Interviewer: The target is a bacterial IrrE N-terminal-like domain-containing protein: MNELKTKDALSSNQQIDEQKINEIVRKLERINLKFDNRIKGYGFSDPEEREIILNLKRHKGDINELLNTFWHEALHIIGYDEDETIKIASQIEKIPYARELAMKMIIKALIKKLSPGSEVYKLKNSNS

The starting design is an 82-residue minibinder: PPSDRPGVLSPAEIEELRSIAASKPDLSPAERRALRRRVERAARAFFEVLEAGERVSRREIDDQLSARLGALIDLYIAQFGD

Folding the sequences together gives this model.
């Protein structure tokens, strides 16, 4: 029965489901997400270094635009071409599940910036 | 009603943090460190809400999460402005 539902038919499915989103997120597990307000665009991606850079200031507090930028750059890292990236990013950034996953990645990167050496923090230093 | 979960940003706490960011206060080094720890604590609490993740697909919850992230980003830029 599963053979009758091929996963190759993304174009025939107008709605991206959670299984597809999880698949995409798994491919982003080791991505380096950084913030740099000096880049000229809204975002930048380097697939070879698996790095995404977001210009937080340029988004001027528009979270919907920020999430679209994040997914746009993430899809480039995964290897989608520009036309696919534009289409998929505009769909994904509206899905609450995907938005929460992107927010999680962004806030994790913010925490890392706010607290360098967060791994040491988790170990509970007893010589305080 | 205000949030009843520890560590979740309440509407009042969000408004307080936004007021601090908007005022751009001339903080002492000690006050700046205290504010940084407060922002970090709020960010970690927000991360825990997302990680605990009863995935709630309602637009209203998503709008609340977006507003909280926006407030944290505004505070980040105001304090650490790259």
């Amino acid at each position: 029965m599963n053979e009758l539902k091929t996963k190759d038919a993304l174009s025939s499915n107008q709605q991206i489901d959670e299984q597809k989103i999880n698949e995409i997120v798994r491919k982003l597990e080791r991505i380096n997400l950084k913030f740099d307000n000096r880049i000229k665009g809204y975002g930048f991606s380097d697939p070879e270094e698996r790095e995404i850079i977001l210009n937080l200031k340029r988004h001027k507090g528009d979270i919907n635009e920020l999430l679209n930028t994040f997914w746009h750059e993430a899809l480039h890292i995964i290897g989608y071409d520009e036309d696919e990236t534009i289409k998929i990013a505009s769909q994904i950034e509206k899905i609450p599940y995907a938005r929460e996953l992107a927010m999680k990645m962004i806030i994790k990167a913010l925490i890392k910036k706010l607290s360098p050496g967060s791994e040491v923090y988790k170990l509970k230093n007893s010589n305080s | 009603p205000p949030s009843d979960r520890p560590g979740v940003l309440s509407p009042a706490e969000i408004e307080e943090l936004r007021s601090i960011a908007a005022s751009k206060p001339d903080l002492s080094p000690a006050e700046r460190r205290a504010l940084r720890r407060r922002v970090e604590r709020a960010a970690r609490a927000f991360f825990e809400v997302l990680e605990a993740g009863e995935r709630v697909s309602r637009r209203e919850i998503d709008d609340q999460l977006s507003a909280r992230l926006g407030a944290l980003i505004d505070l980040y830029i105001a304090q650490f402005g790259d």

Where do they meet?

Designer: The binder's second and third helices lie against a largely helical site. The target offers hydrophobic Leu56, Ile63, Met103, Ile107, Leu110, Ile111 and Leu114, bordered by charges such as Arg99, Lys104 and Lys113. All structures and binding effects here are computed, not measured. Each trial is compared with the parent, the best design so far.

Interviewer: How does a binder with glutamine in place of Ala43 and phenylalanine in place of Leu65 rank?

Designer: Level with the parent in predicted binding, so neither is kept. Gln43 retains alanine's contacts with target Ile107 and Ile111. Phe65 reaches beyond target Met103 to Glu100, Lys104 and Ile107, but the binder's hold around target Leu114 thins, perhaps offsetting that.

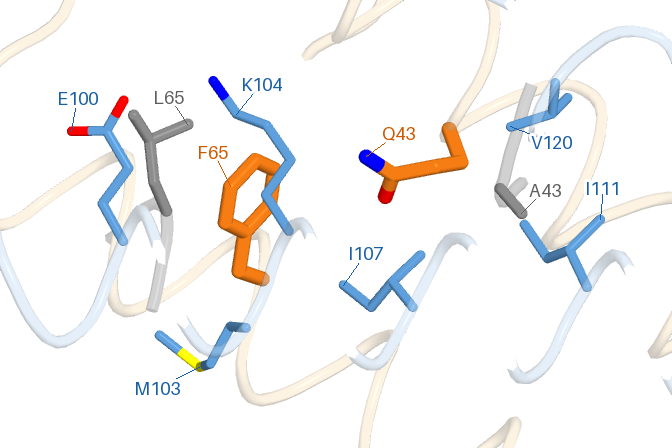
Phe65 and Gln43 near target Met103, Ile107 and Ile111, with the old binder overlaid on the new pose, old side chains gray, new ones orange and target residues blue. Only one of the repeated predictions is pictured each time, with dashes for its possible hydrogen bonds; the text follows the consensus of the predictions, so the two can differ.

Interviewer: Are aspartate in place of Phe47 and glutamate in place of Leu50 beneficial?

Designer: No, they are predicted to be inconsequential. Position 47 loses target Ile107 and Ile111, while position 50 leaves Met103 and only grazes Lys104. The binder shifts, and a new salt bridge from its Arg58 to target Glu18 may compensate.

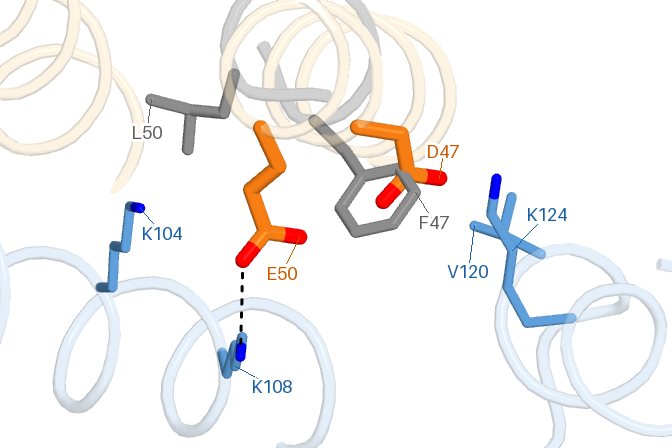
Asp47 and Glu50 with target Lys104 and Lys108, the old binder overlaid on the new pose.

Interviewer: What is your verdict on leucine in place of Ala43 and valine in place of Glu51?

Designer: Unfavourable; predicted binding goes down. Leu43 adds target Leu110 to its neighbours, but Val51 gives up the salt bridge to target Lys104 and touches Lys124 instead. The lost charge pair may outweigh the extra packing.

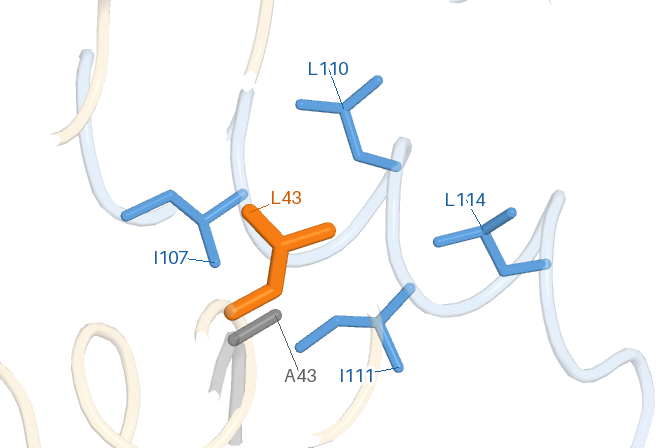
Leu43 with target Ile107, Leu110 and Ile111.

Interviewer: Does leucine in place of both Phe46 and Glu51 strengthen binding?

Designer: No, modelled binding weakens greatly. Leu46 still meets target Ile107, as the larger ring does. Leu51 trades the bridge to target Lys104 for contact with Leu123. That bridge is again a suspect, though the smaller side chain at 46 may contribute.

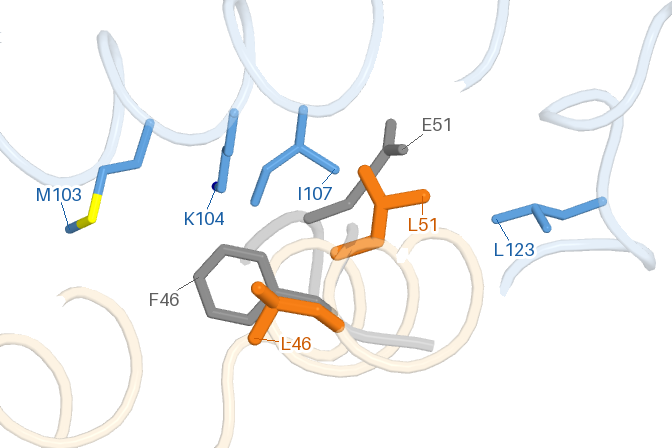
Leu51 and Leu46 with target Lys104, Ile107 and Leu123.

Interviewer: Alanine in place of Val56 and proline in place of Ile73: tighter, looser or the same?

Designer: Far looser, by prediction, with no reliable placement on the target. In the parent, Val56 only brushes target Pro96 and Glu100, while Ile73 rests against target Leu56. Proline lacks the backbone hydrogen a helix needs, so it probably disrupts the third helix.

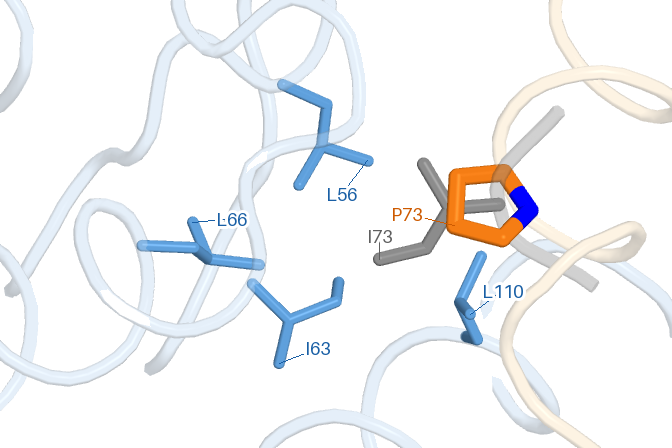
Pro73 with target Leu56 and Ile63, the variant overlaid on the parent's pose.

Interviewer: Which binds more tightly, the parent or a variant with alanine in place of both Pro25 and Glu51?

Designer: The parent is predicted to. Position 25 has no lasting target contact either way, while Ala51 hardly reaches target Lys104. Every replacement of Glu51 so far accompanies a decline, which suggests its salt bridge matters, although none is made alone.

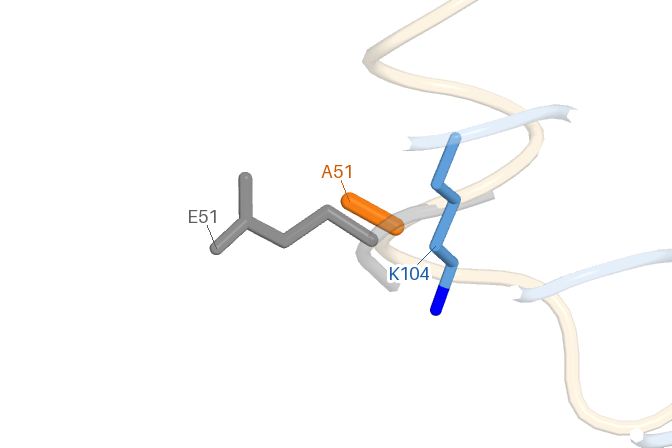
Ala51 with target Lys104.

Interviewer: Where do leucine in place of Arg44 and methionine in place of Phe47 rank?

Designer: Below the parent in computed binding. Leu44 keeps target Ile111 and adds Val120. Met47 keeps target Ile107, but exchanges Ile111 for Lys104 and Lys108. These contacts give no clear reason for the decline.

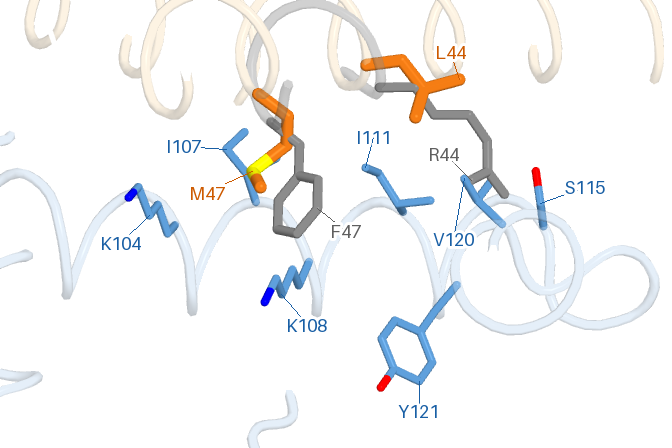
Met47 and Leu44 with target Ile107, Ile111 and Val120.

Interviewer: Do glutamine in place of Ser57 and arginine in place of Leu69 help?

Designer: No, they are predicted to be highly detrimental, leaving the binder's position uncertain. The parent's Ser57 merely skims target Pro96, but its Leu69 nestles against target Ile63 and Met103. Burying a charge among those nonpolar groups is the likelier problem.

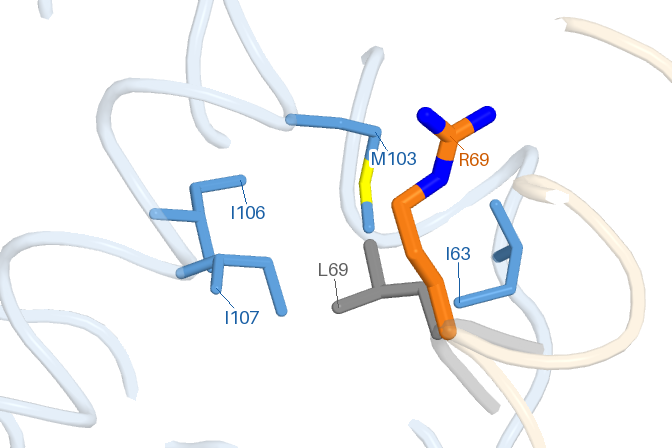
Arg69 with target Ile63 and Met103.

Interviewer: How do you judge asparagine in place of Phe47 and arginine in place of Gly70?

Designer: Neutral; predicted binding is flat. The binder shifts, and position 47 leaves target Ile107 and Ile111 for Tyr121. Where glycine scarcely meets target Ile63, Arg70 leans on it and hydrogen-bonds to the backbone of target Gly61. Hydrogen bonds to target Leu114 and Ser115 disappear, so gains and losses may cancel.

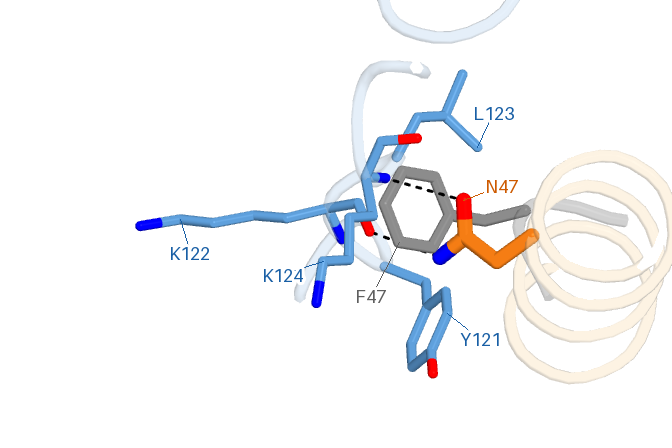
Asn47 with target Tyr121, the old binder overlaid on the new pose.

Interviewer: Do threonine in place of Ser10 and histidine in place of Phe80 bring stronger binding?

Designer: Yes, much stronger predicted binding, and this becomes the parent. Position 10 stays clear of the target. Phe80 lies against target Leu114, whereas the more polar His80 only grazes it, Asn37 and Lys113. Elsewhere, binder Arg36 gains a hydrogen bond to target Ser115, Glu40 meets target Ile111, and Arg58 pairs with target Glu18. The benefit may be indirect, but similar contacts appear in neutral trials, so they don't fully explain it.

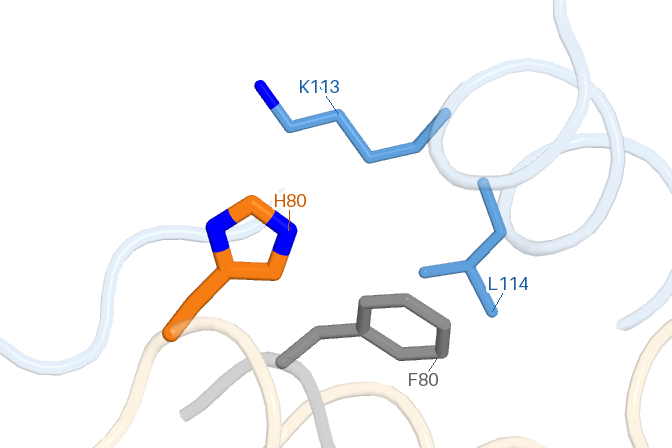
His80 with target Lys113 and Leu114.

Interviewer: With valine in place of Ile61 and methionine in place of Leu75, is binding tighter, looser or unchanged?

Designer: Much looser in the model. The shorter Val61 loses isoleucine's contact with target Glu100, while position 75 remains marginal to target Leu114. Binder Arg36, Glu40 and Phe47 also shed contacts, so the changes may disturb how both helices sit.

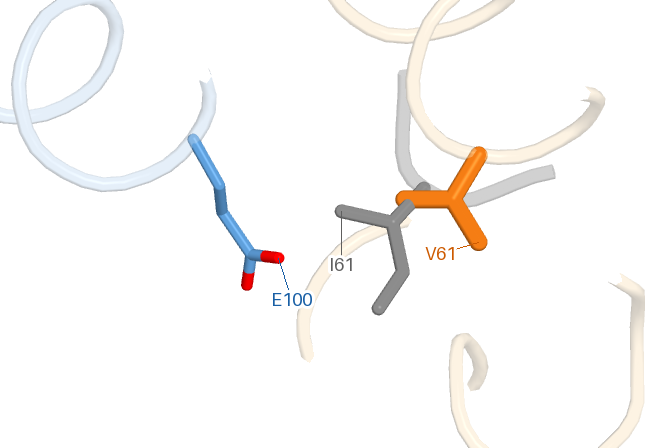
Val61 with target Glu100.

Interviewer: Compare the parent with a variant carrying arginine in place of both Glu48 and Ile77. Which is tighter?

Designer: Neither; their predicted binding looks equivalent, so the parent stays. Position 48 has no persistent target partner, and position 77 moves from target Lys57 to Lys60. This edge seems to tolerate a long, charged side chain.

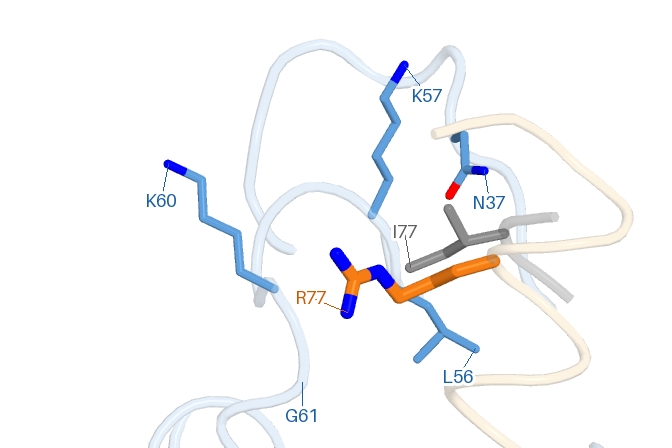
Arg77 with target Lys57 and Lys60.

Interviewer: How should isoleucine in place of Arg68 and alanine in place of Gly70 be ranked?

Designer: Above the parent in predicted binding, and both are carried forward. Arginine hardly touches target Ile107, whereas Ile68 settles against it, matching one hydrophobic side chain with another. Ala70, like glycine, only brushes target Ile63, but may steady the helix. Either could be responsible.

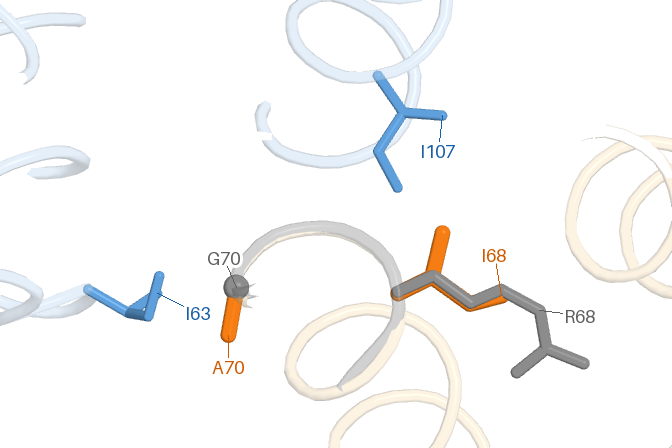
Ile68 and Ala70 with target Ile107 and Ile63.

Interviewer: Are aspartate in place of Phe47 and tryptophan in place of Leu65 beneficial?

Designer: No, the prediction is strongly detrimental. Asp47 abandons target Lys104, Ile107 and Lys108. Trp65 retains leucine's partners in this parent, target Glu100, Met103, Lys104 and Ile107, but the binder shifts and loses contacts with target Ile111. Since Asp47 is tolerated earlier, tryptophan's bulk is suspect, though the parent also differs.

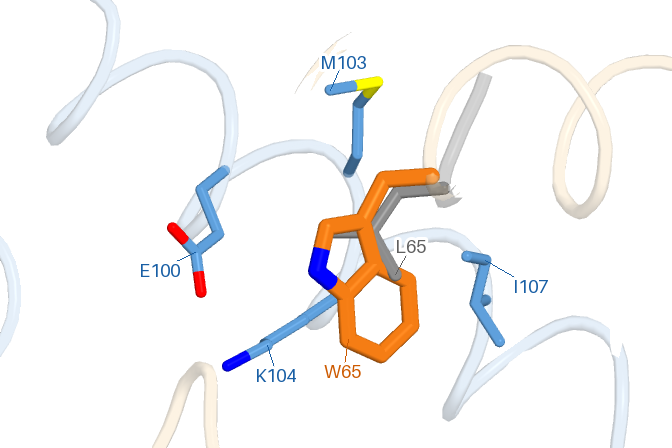
Trp65 with target Glu100, Met103, Lys104 and Ile107.

Interviewer: What about tryptophan in place of Glu40 and isoleucine in place of Gln79?

Designer: Unfavourable; computed binding falls. Trp40 stays against target Ile111 but drops the hydrogen bond to Ser115, and position 79 only skims target Leu114 either way. Both changes put hydrophobic groups at the rim without gaining partners, which may be the cost.

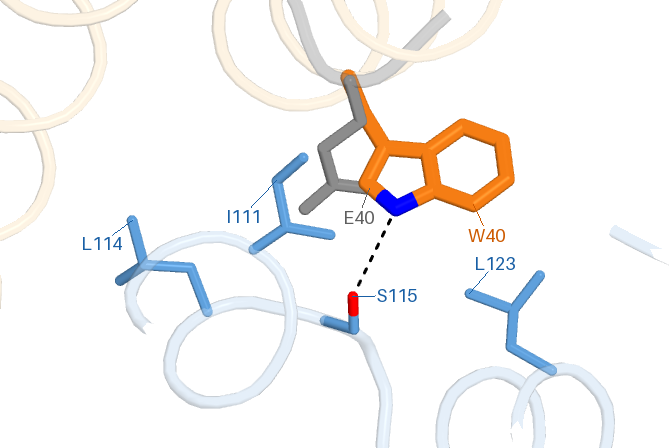
Trp40 with target Ile111 and Ser115.

Interviewer: Do arginine in place of Glu40 and serine in place of Arg58 give stronger binding?

Designer: No; modelled binding matches the parent's. Arg40 keeps target Ile111 without bonding to Ser115. Ser58 keeps target Pro96 but loses Tyr97 and the salt bridges to Glu18 and Glu100. These polar links appear dispensable, so the Ser115 bond alone probably doesn't explain the previous trial.

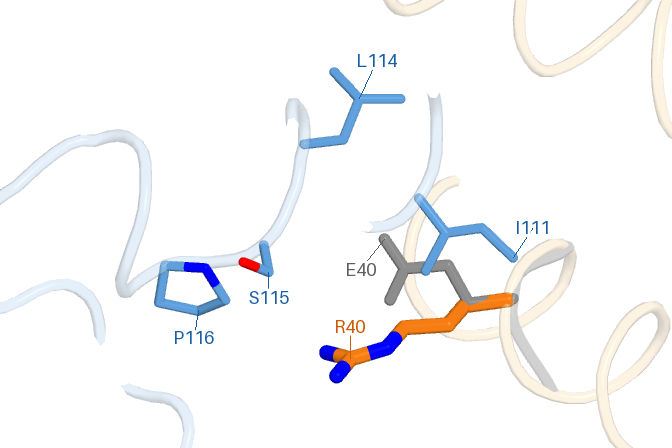
Arg40 with target Ile111 and Ser115.

Interviewer: Asparagine in place of Glu40 and glutamate in place of Tyr76: tighter, looser or the same?

Designer: The same, as predicted, so neither is kept. Asn40 preserves both of glutamate's contacts, with target Ile111 and Ser115. Glu76 loses tyrosine's backbone hydrogen bond to target Phe35 and its packing against Phe35 and Leu114. It keeps target Leu56 and Leu110, and a new salt bridge to Lys113 plausibly compensates.

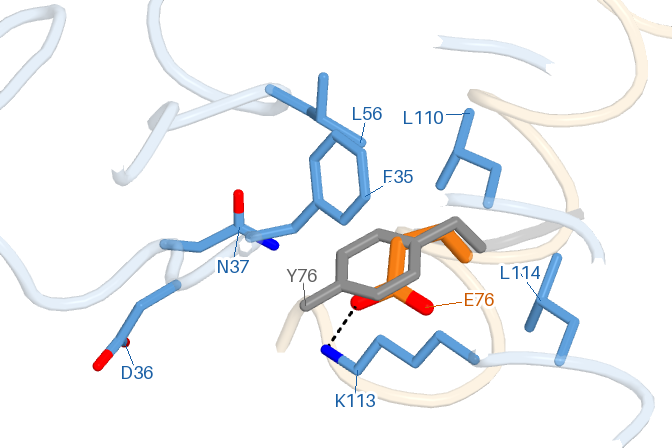
Glu76 with target Phe35, Leu56, Leu110 and Lys113.

Interviewer: Which is tighter, the parent or a variant with alanine in place of Leu65 and aspartate in place of Gln79?

Designer: The parent, according to the prediction. Ala65 reaches only target Met103, losing Glu100, Lys104 and Ile107, so it probably underfills the space. Asp79 remains peripheral to target Leu114, though both replacements of Gln79 accompany declines.

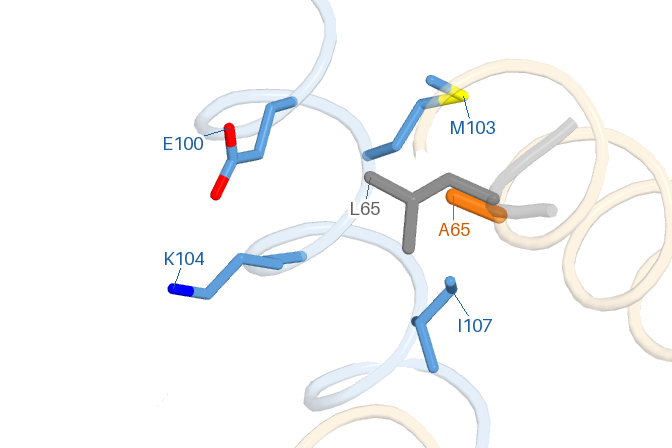
Ala65 with target Met103, Lys104 and Ile107.

Interviewer: Which design comes out best?

Designer: The one carrying Thr10, Ile68, Ala70 and His80, predicted to bind far better than the start, with a confidently modelled interface: PPSDRPGVLTPAEIEELRSIAASKPDLSPAERRALRRRVERAARAFFEVLEAGERVSRREIDDQLSAILAALIDLYIAQHGD

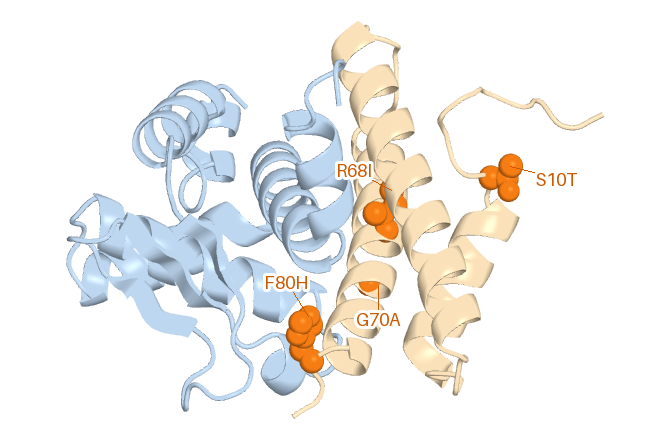
The final complex, with the target pale blue, the binder pale orange and side chains that differ from the start as orange spheres.

Interviewer: What does this target want from a binder?

Designer: The predictions favor an intact third helix with a hydrophobic face. Binder Leu65, Ile68, Leu69, Leu72 and Ile73 cover target Met103, Ile107, Ile63, Leu110, Ile111 and Leu56, with Ile61 against Glu100. Position 65 seems to suit leucine or phenylalanine, and 76 tyrosine or glutamate. At the margins, they favor a polar residue at binder position 40 and keeping Glu51 and Gln79, with Thr10 paired with His80 and Ile68 with Ala70. Positions 47, 58 and 77 can be forgiving.

They argue against proline at 73, charge at 69, shortening 61, and alanine or tryptophan at 65. Because every trial pairs two changes, each single-position preference remains an inference.